Scientist: What surface does this nanobody cover on its target, the phage head closure protein from Bacteroides?

The target sequence is: MQAGQLKDIIEFEKRELITNEFNEQMIEYHKCLTTKAQVEYSSGSRAIENNEMVVNYSPTFNIRYYHNINETMRIKFNNQYYRIVSIQPFKQYQYKRIITELINE

The starting nanobody is: QVQLQESGGGLVQAGGSLRLSCAASGSIRSIIENGWYRQAPGKLRELVAAIDSGGSTHYADSVKGRFTISRDNAKNTVYLQMNSLKAEDTAVYYCNADIWDDRLGPDYWGQGTQVTVSS

Colleague: It covers a patch of strands and loops, including the target's positively charged Lys7, Lys36 and Arg64, hydrophobic Ile9 and Leu33, and aromatic Tyr66. Numbering is sequential along each chain, rather than by an antibody scheme. All structures and binding effects here are computed predictions, not laboratory measurements.

Scientist: What does Asp101→Ser + Leu104→Met do in the binder's CDR3 loop?

Colleague: It is about level with the start by the score, so the start remains the current lead. Methionine rests against target Lys7 as leucine does, and neither residue at position 101 makes a lasting target contact.

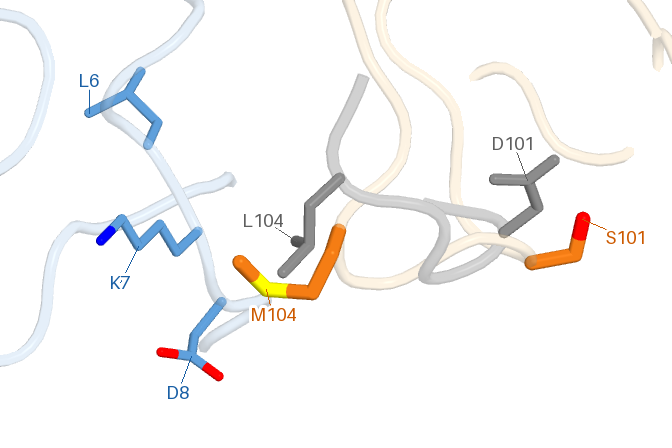
Leu104→Met and Asp101→Ser, with old side chains gray, new ones orange, and target Leu6, Lys7 and Asp8 blue. Throughout, dashed lines are the polar contacts of just the one model drawn; the text goes by what most predictions agree on, which may be fewer bonds.

Scientist: And Ile32→Lys + Leu104→Met?

Colleague: That design is inferior by the score. In the current lead, CDR1's Ile32 sits against target Thr35, but the mutant cannot be placed reliably. Since Met104 is tolerated in the previous design, suspicion falls on the lysine, perhaps a poor match for this positively charged surface.

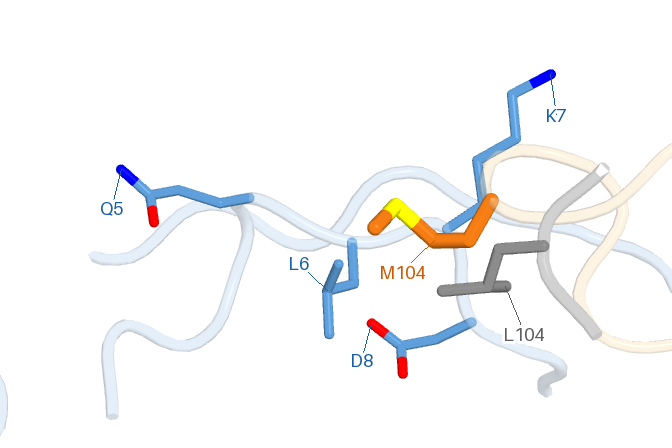
Leu104→Met laid onto the earlier design's pose, with target Gln5, Leu6, Lys7 and Asp8.

Scientist: How about Ser53→Thr + Leu104→Tyr?

Colleague: By the score, it is inferior to the current lead. There, CDR2's Ser53 hydrogen-bonds to the backbone of target Thr34, and Leu104 meets target Lys7. Both replacements add bulk, but without a dependable pose, the contacts cannot explain the decline.

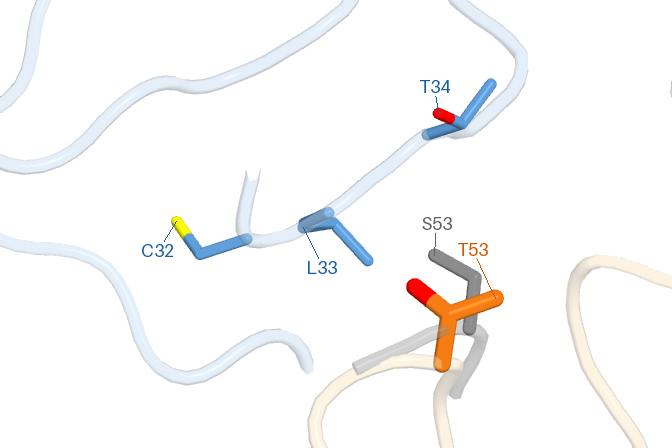
Ser53→Thr with target Cys32, Leu33 and Thr34.

Scientist: What happens with Glu33→Asp + Leu104→Asn?

Colleague: This design is far superior by the score and becomes the current lead. Binder Asp33 keeps the salt bridge to target Arg64 and the hydrogen bond to Tyr66, gives up those to Thr35 and His67, and now nestles against Tyr66. Binder Asp52 gains packing with target His67, while Asn104 only grazes target Lys7. The shorter acid may allow a snugger fit, though the two mutations' effects cannot be separated.

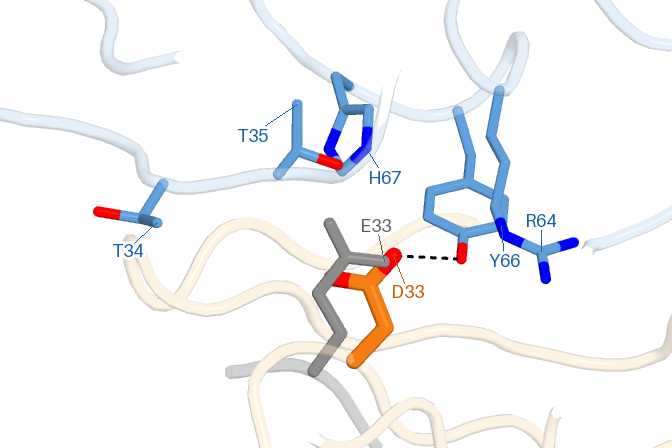
Glu33→Asp with target Thr35, Arg64, Tyr66 and His67.

Scientist: From there, what about Ala50→Arg + Asn104→Lys?

Colleague: The pair is inferior by the score. Binder Arg50 adds a hydrogen bond to target Tyr66 but brings positive charge close to target Arg64, which probably repels it. Lys104 finds no stable partner, and the binder loses packing from Asp33 to target Tyr66 and from Asp107 to target Ala3.

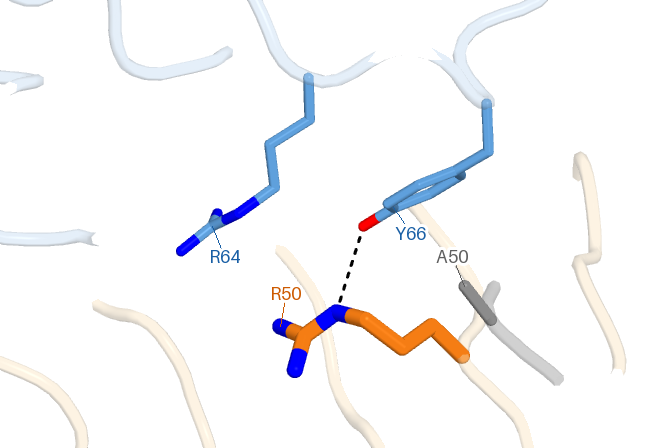
Ala50→Arg with target Arg64 and Tyr66.

Scientist: How does Ser53→Ala + Ser56→Asp fare?

Colleague: It comes out inferior by the score. Alanine lacks the hydroxyl that bonds to target Thr34, and Asp56 loses serine's faint contact with target Asn68. The binder's CDR1 gains contacts with target Thr34 and Thr35, but these apparently fail to offset the losses, which include the salt bridge from binder Asp98 to target Lys36.

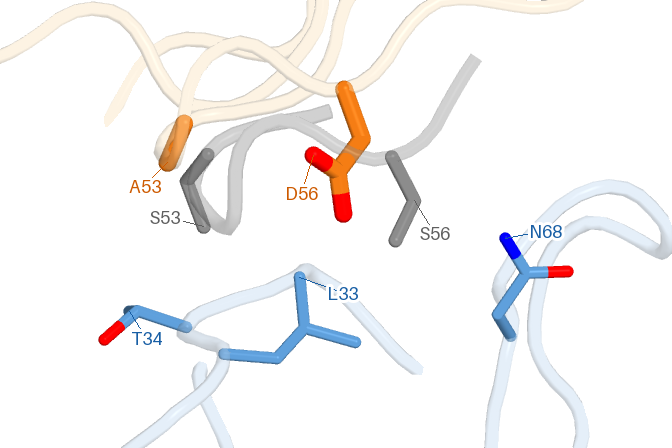
Ser53→Ala and Ser56→Asp with target Leu33, Thr34 and Asn68.

Scientist: And Ser53→Tyr + Asp107→Phe?

Colleague: That one is far inferior by the score. The rings lie against target Thr34 and Arg64, replacing a hydrogen bond and a salt bridge, respectively. The binder shifts, gaining other hydrogen bonds to target Arg64 but losing Asp52's hold on target His67. Accommodating two large rings may be what disturbs the fit.

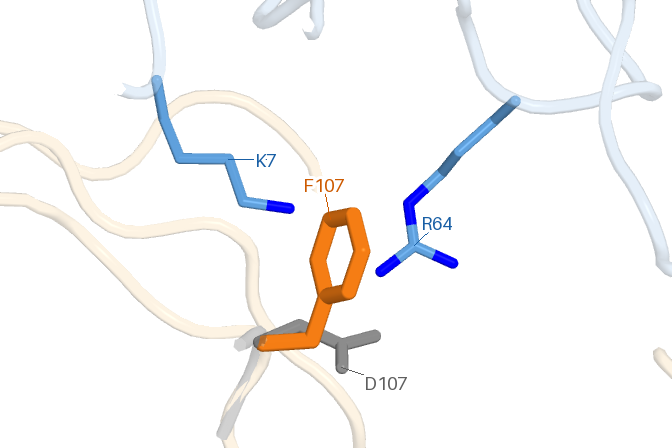
Asp107→Phe with target Lys7 and Arg64, the old binder laid onto the new pose.

Scientist: What comes of Ser53→His + Ile99→Trp?

Colleague: A design far inferior by the score. In the current lead, Ser53 bonds to target Thr34 and Ile99 just brushes target Lys36. The larger replacements might crowd the interface, but their placement is too uncertain to tell.

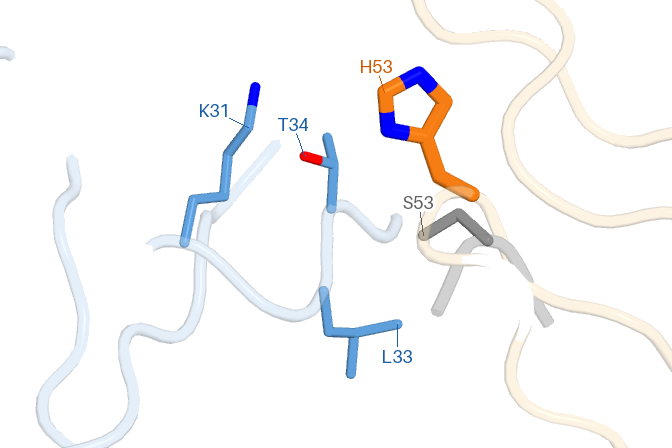
Ser53→His with target Lys31, Leu33 and Thr34.

Scientist: What about Ser53→Arg + Ser56→Ile?

Colleague: By the score it is roughly equal, so the current lead stays. Arg53 scarcely reaches target Thr34, Ile56 has no steady partner, and binder Asp52 lets go of target Leu33 and His67. The binder moves so that its Asp98, Gly105 and Pro106 gain contacts with target Arg64, Lys36 and Gly4, respectively. These may compensate, so the serine's hydrogen bond appears replaceable.

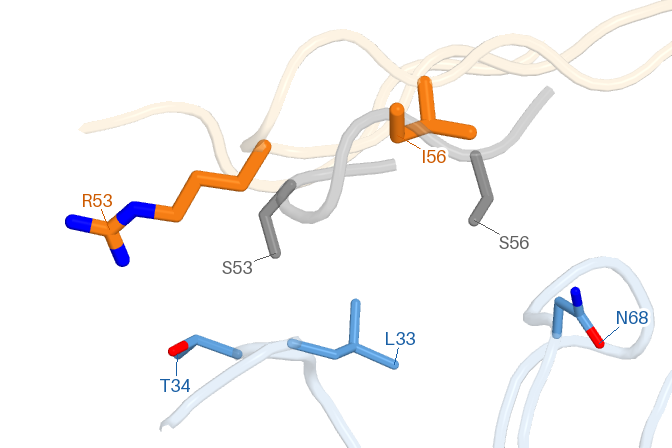
Ser53→Arg and Ser56→Ile with target Leu33, Thr34 and Asn68.

Scientist: And Asn104→Glu + Asp107→Ile?

Colleague: The score is essentially unchanged, and neither mutation is kept. Glu104 only skims target Gly4 and Lys7. Ile107 keeps the packing against target Ala3 but forfeits the salt bridge to Arg64, perhaps tolerably because binder Asp33 still pairs with that arginine.

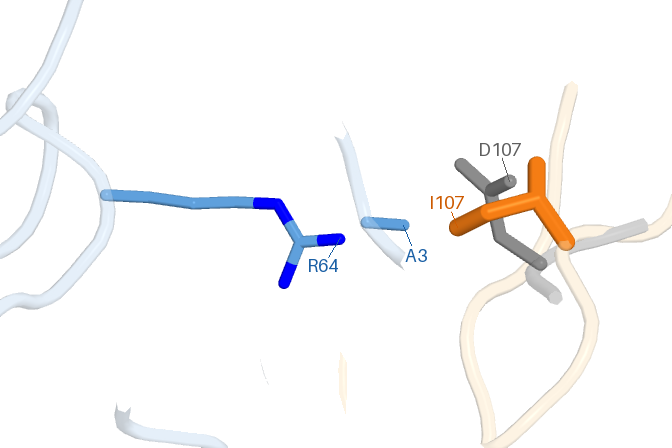
Asp107→Ile with target Ala3 and Arg64.

Scientist: How does Asp33→Phe + Asp107→Ile compare?

Colleague: It is far inferior by the score, and no reliable pose emerges. Two acidic partners of target Arg64 disappear together, along with Asp33's hydrogen bond to target Tyr66. Ile107 is tolerated in the previous design, which points toward Phe33 or the combined loss of charge.

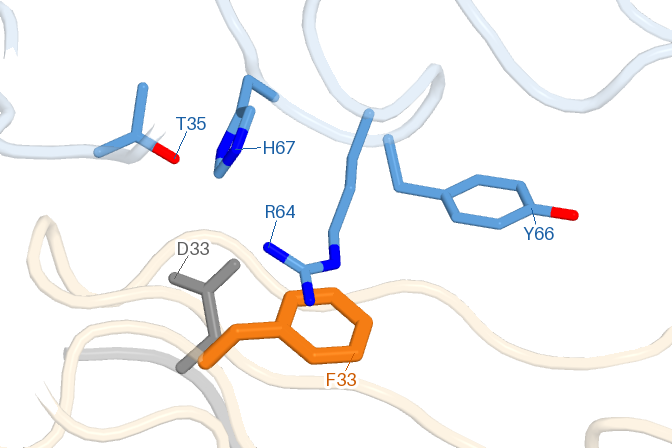
Asp33→Phe with target Thr35, Arg64, Tyr66 and His67.

Scientist: What does His58→Tyr + Trp100→Thr do?

Colleague: It is superior by the score, and both mutations join the current lead. Binder Tyr58 lies against target Tyr65 as well as Tyr66, where histidine meets only Tyr66. Thr100 keeps tryptophan's contact with target Ile9 but not with Thr34. Broader aromatic packing could explain the gain, as could reduced bulk in CDR3.

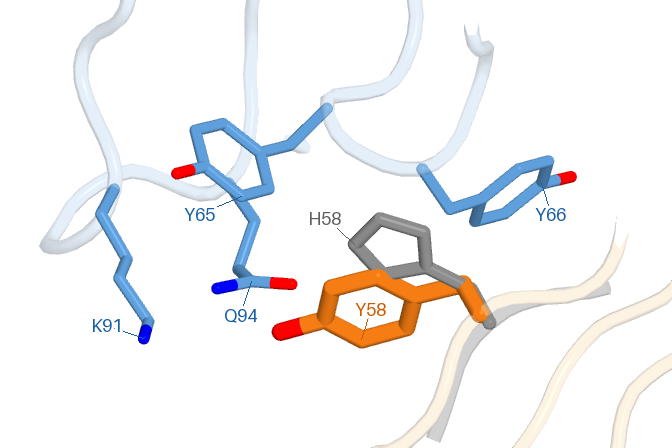
His58→Tyr with target Tyr65, Tyr66, Lys91 and Gln94.

Scientist: And Asp102→Gly + Pro106→Arg?

Colleague: Superior by the score, this design takes over as the current lead. Arg106 leans on target Leu6, whereas proline has no lasting contact. Gly102 loses a backbone hydrogen bond to target Lys36 and only grazes Ile9, but binder Arg103 now pairs backbone to backbone with that isoleucine. Binder Tyr37 and Asn96 also gain hydrogen bonds to target Arg64.

In exchange, binder Tyr58, Asp61 and Ile99 lose their respective contacts with target Tyr65, Lys91 and Lys36. Adding glycine and removing proline may free CDR3 to lie along the target's strand.

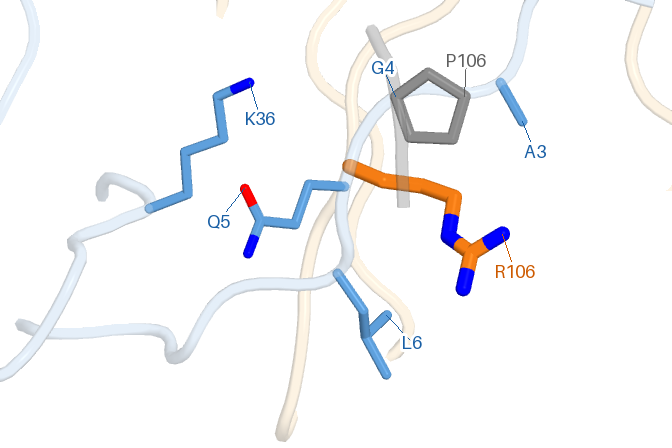
Pro106→Arg with target Ala3 through Leu6 and Lys36, the old binder laid onto the new pose.

Scientist: What about Ile32→Thr + Arg106→Leu?

Colleague: By the score, the result is far inferior. Thr32 keeps contact with target Thr34 but not Thr35, and Leu106 leaves target Leu6, hardly reaching Lys36. The binder also loses the Arg103 backbone bond to target Ile9, Asn96's bond to target Arg64 and Asn104's packing against target Leu6. CDR3 seems to loosen, though either mutation could contribute.

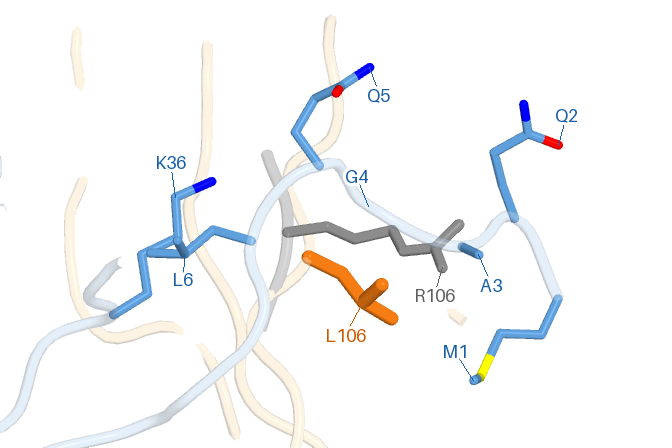
Arg106→Leu with target Met1 through Leu6 and Lys36.

Scientist: How does Ser53→Asp + Gly105→Leu turn out?

Colleague: Far inferior to the current lead by the score. Asp53 preserves the hydrogen bond to target Thr34, but Leu105 trades glycine's backbone pairing with target Lys7 for packing against Ile9 and Lys36. The binder shifts, losing hydrogen bonds to target His67 and Arg64. Leucine may be too large to let the backbones meet.

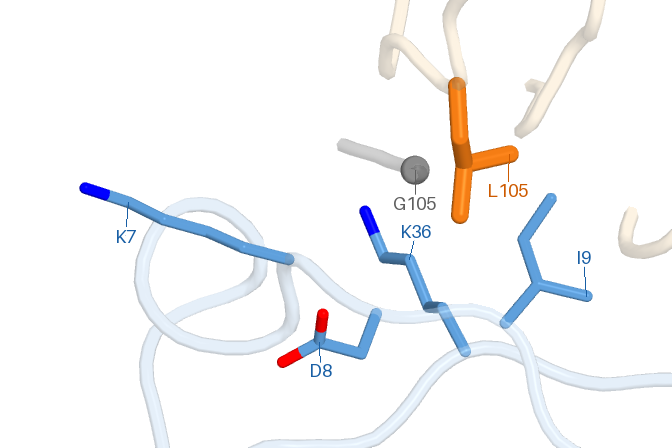
Gly105→Leu with target Lys7, Asp8, Ile9 and Lys36.

Scientist: And Arg103→Lys + Gly105→Ala?

Colleague: It is on a par with the current lead by the score and is not carried forward. Lys103 and Ala105 retain the backbone bonds to target Ile9 and Lys7, respectively. Alanine also touches target Ile9 and Lys36, so a methyl group appears to fit.

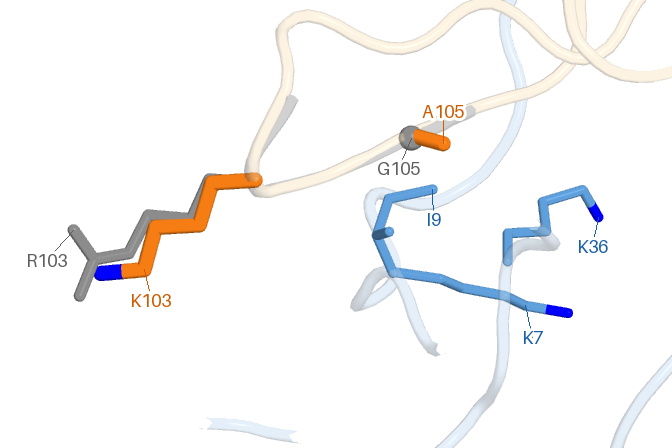
Gly105→Ala and Arg103→Lys with target Lys7, Ile9 and Lys36.

Scientist: Which design is best overall?

Colleague: The one carrying Glu33→Asp + His58→Tyr + Trp100→Thr + Asp102→Gly + Leu104→Asn + Pro106→Arg. It is far superior to the start by the score, and its interface is predicted with confidence.

Its sequence is: QVQLQESGGGLVQAGGSLRLSCAASGSIRSIIDNGWYRQAPGKLRELVAAIDSGGSTYYADSVKGRFTISRDNAKNTVYLQMNSLKAEDTAVYYCNADITDGRNGRDYWGQGTQVTVSS

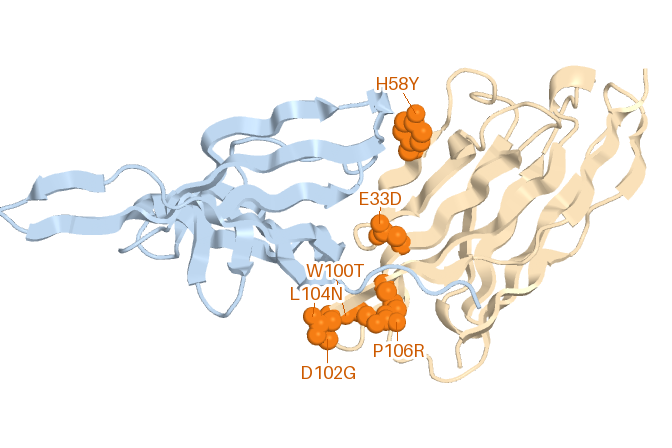
The whole final complex, with the target pale blue, the binder pale orange and side chains that differ from the start as orange spheres.

Scientist: So what does this target want from a binder?

Colleague: The predictions favor acidic and polar partners for target Lys36 and Arg64. In the best design, binder Asp98 and Asp107 form salt bridges with both, while Tyr37 and Asn96 hydrogen-bond to the arginine. Around target Tyr66, they favor a short acid at binder position 33, with packing from Leu47, a small Ala50 and an aromatic Tyr58. Binder Asp33 and Asp52 hold target His67, while binder Ile32 and Ser53 meet target Thr34.

They also favor a CDR3 that follows the target's backbone, pairing binder positions 103, 105 and 107 with target Ile9, Lys7 and Gly4. That arrangement goes with glycine at 102, glycine or alanine at 105, and arginine at 106.

Because mutations come in pairs, the cautions are inferences: avoid positive charge at binder positions 32 and 50, rings at 33 and 53, leucine at 105 or 106, and stripping several acids from around target Arg64.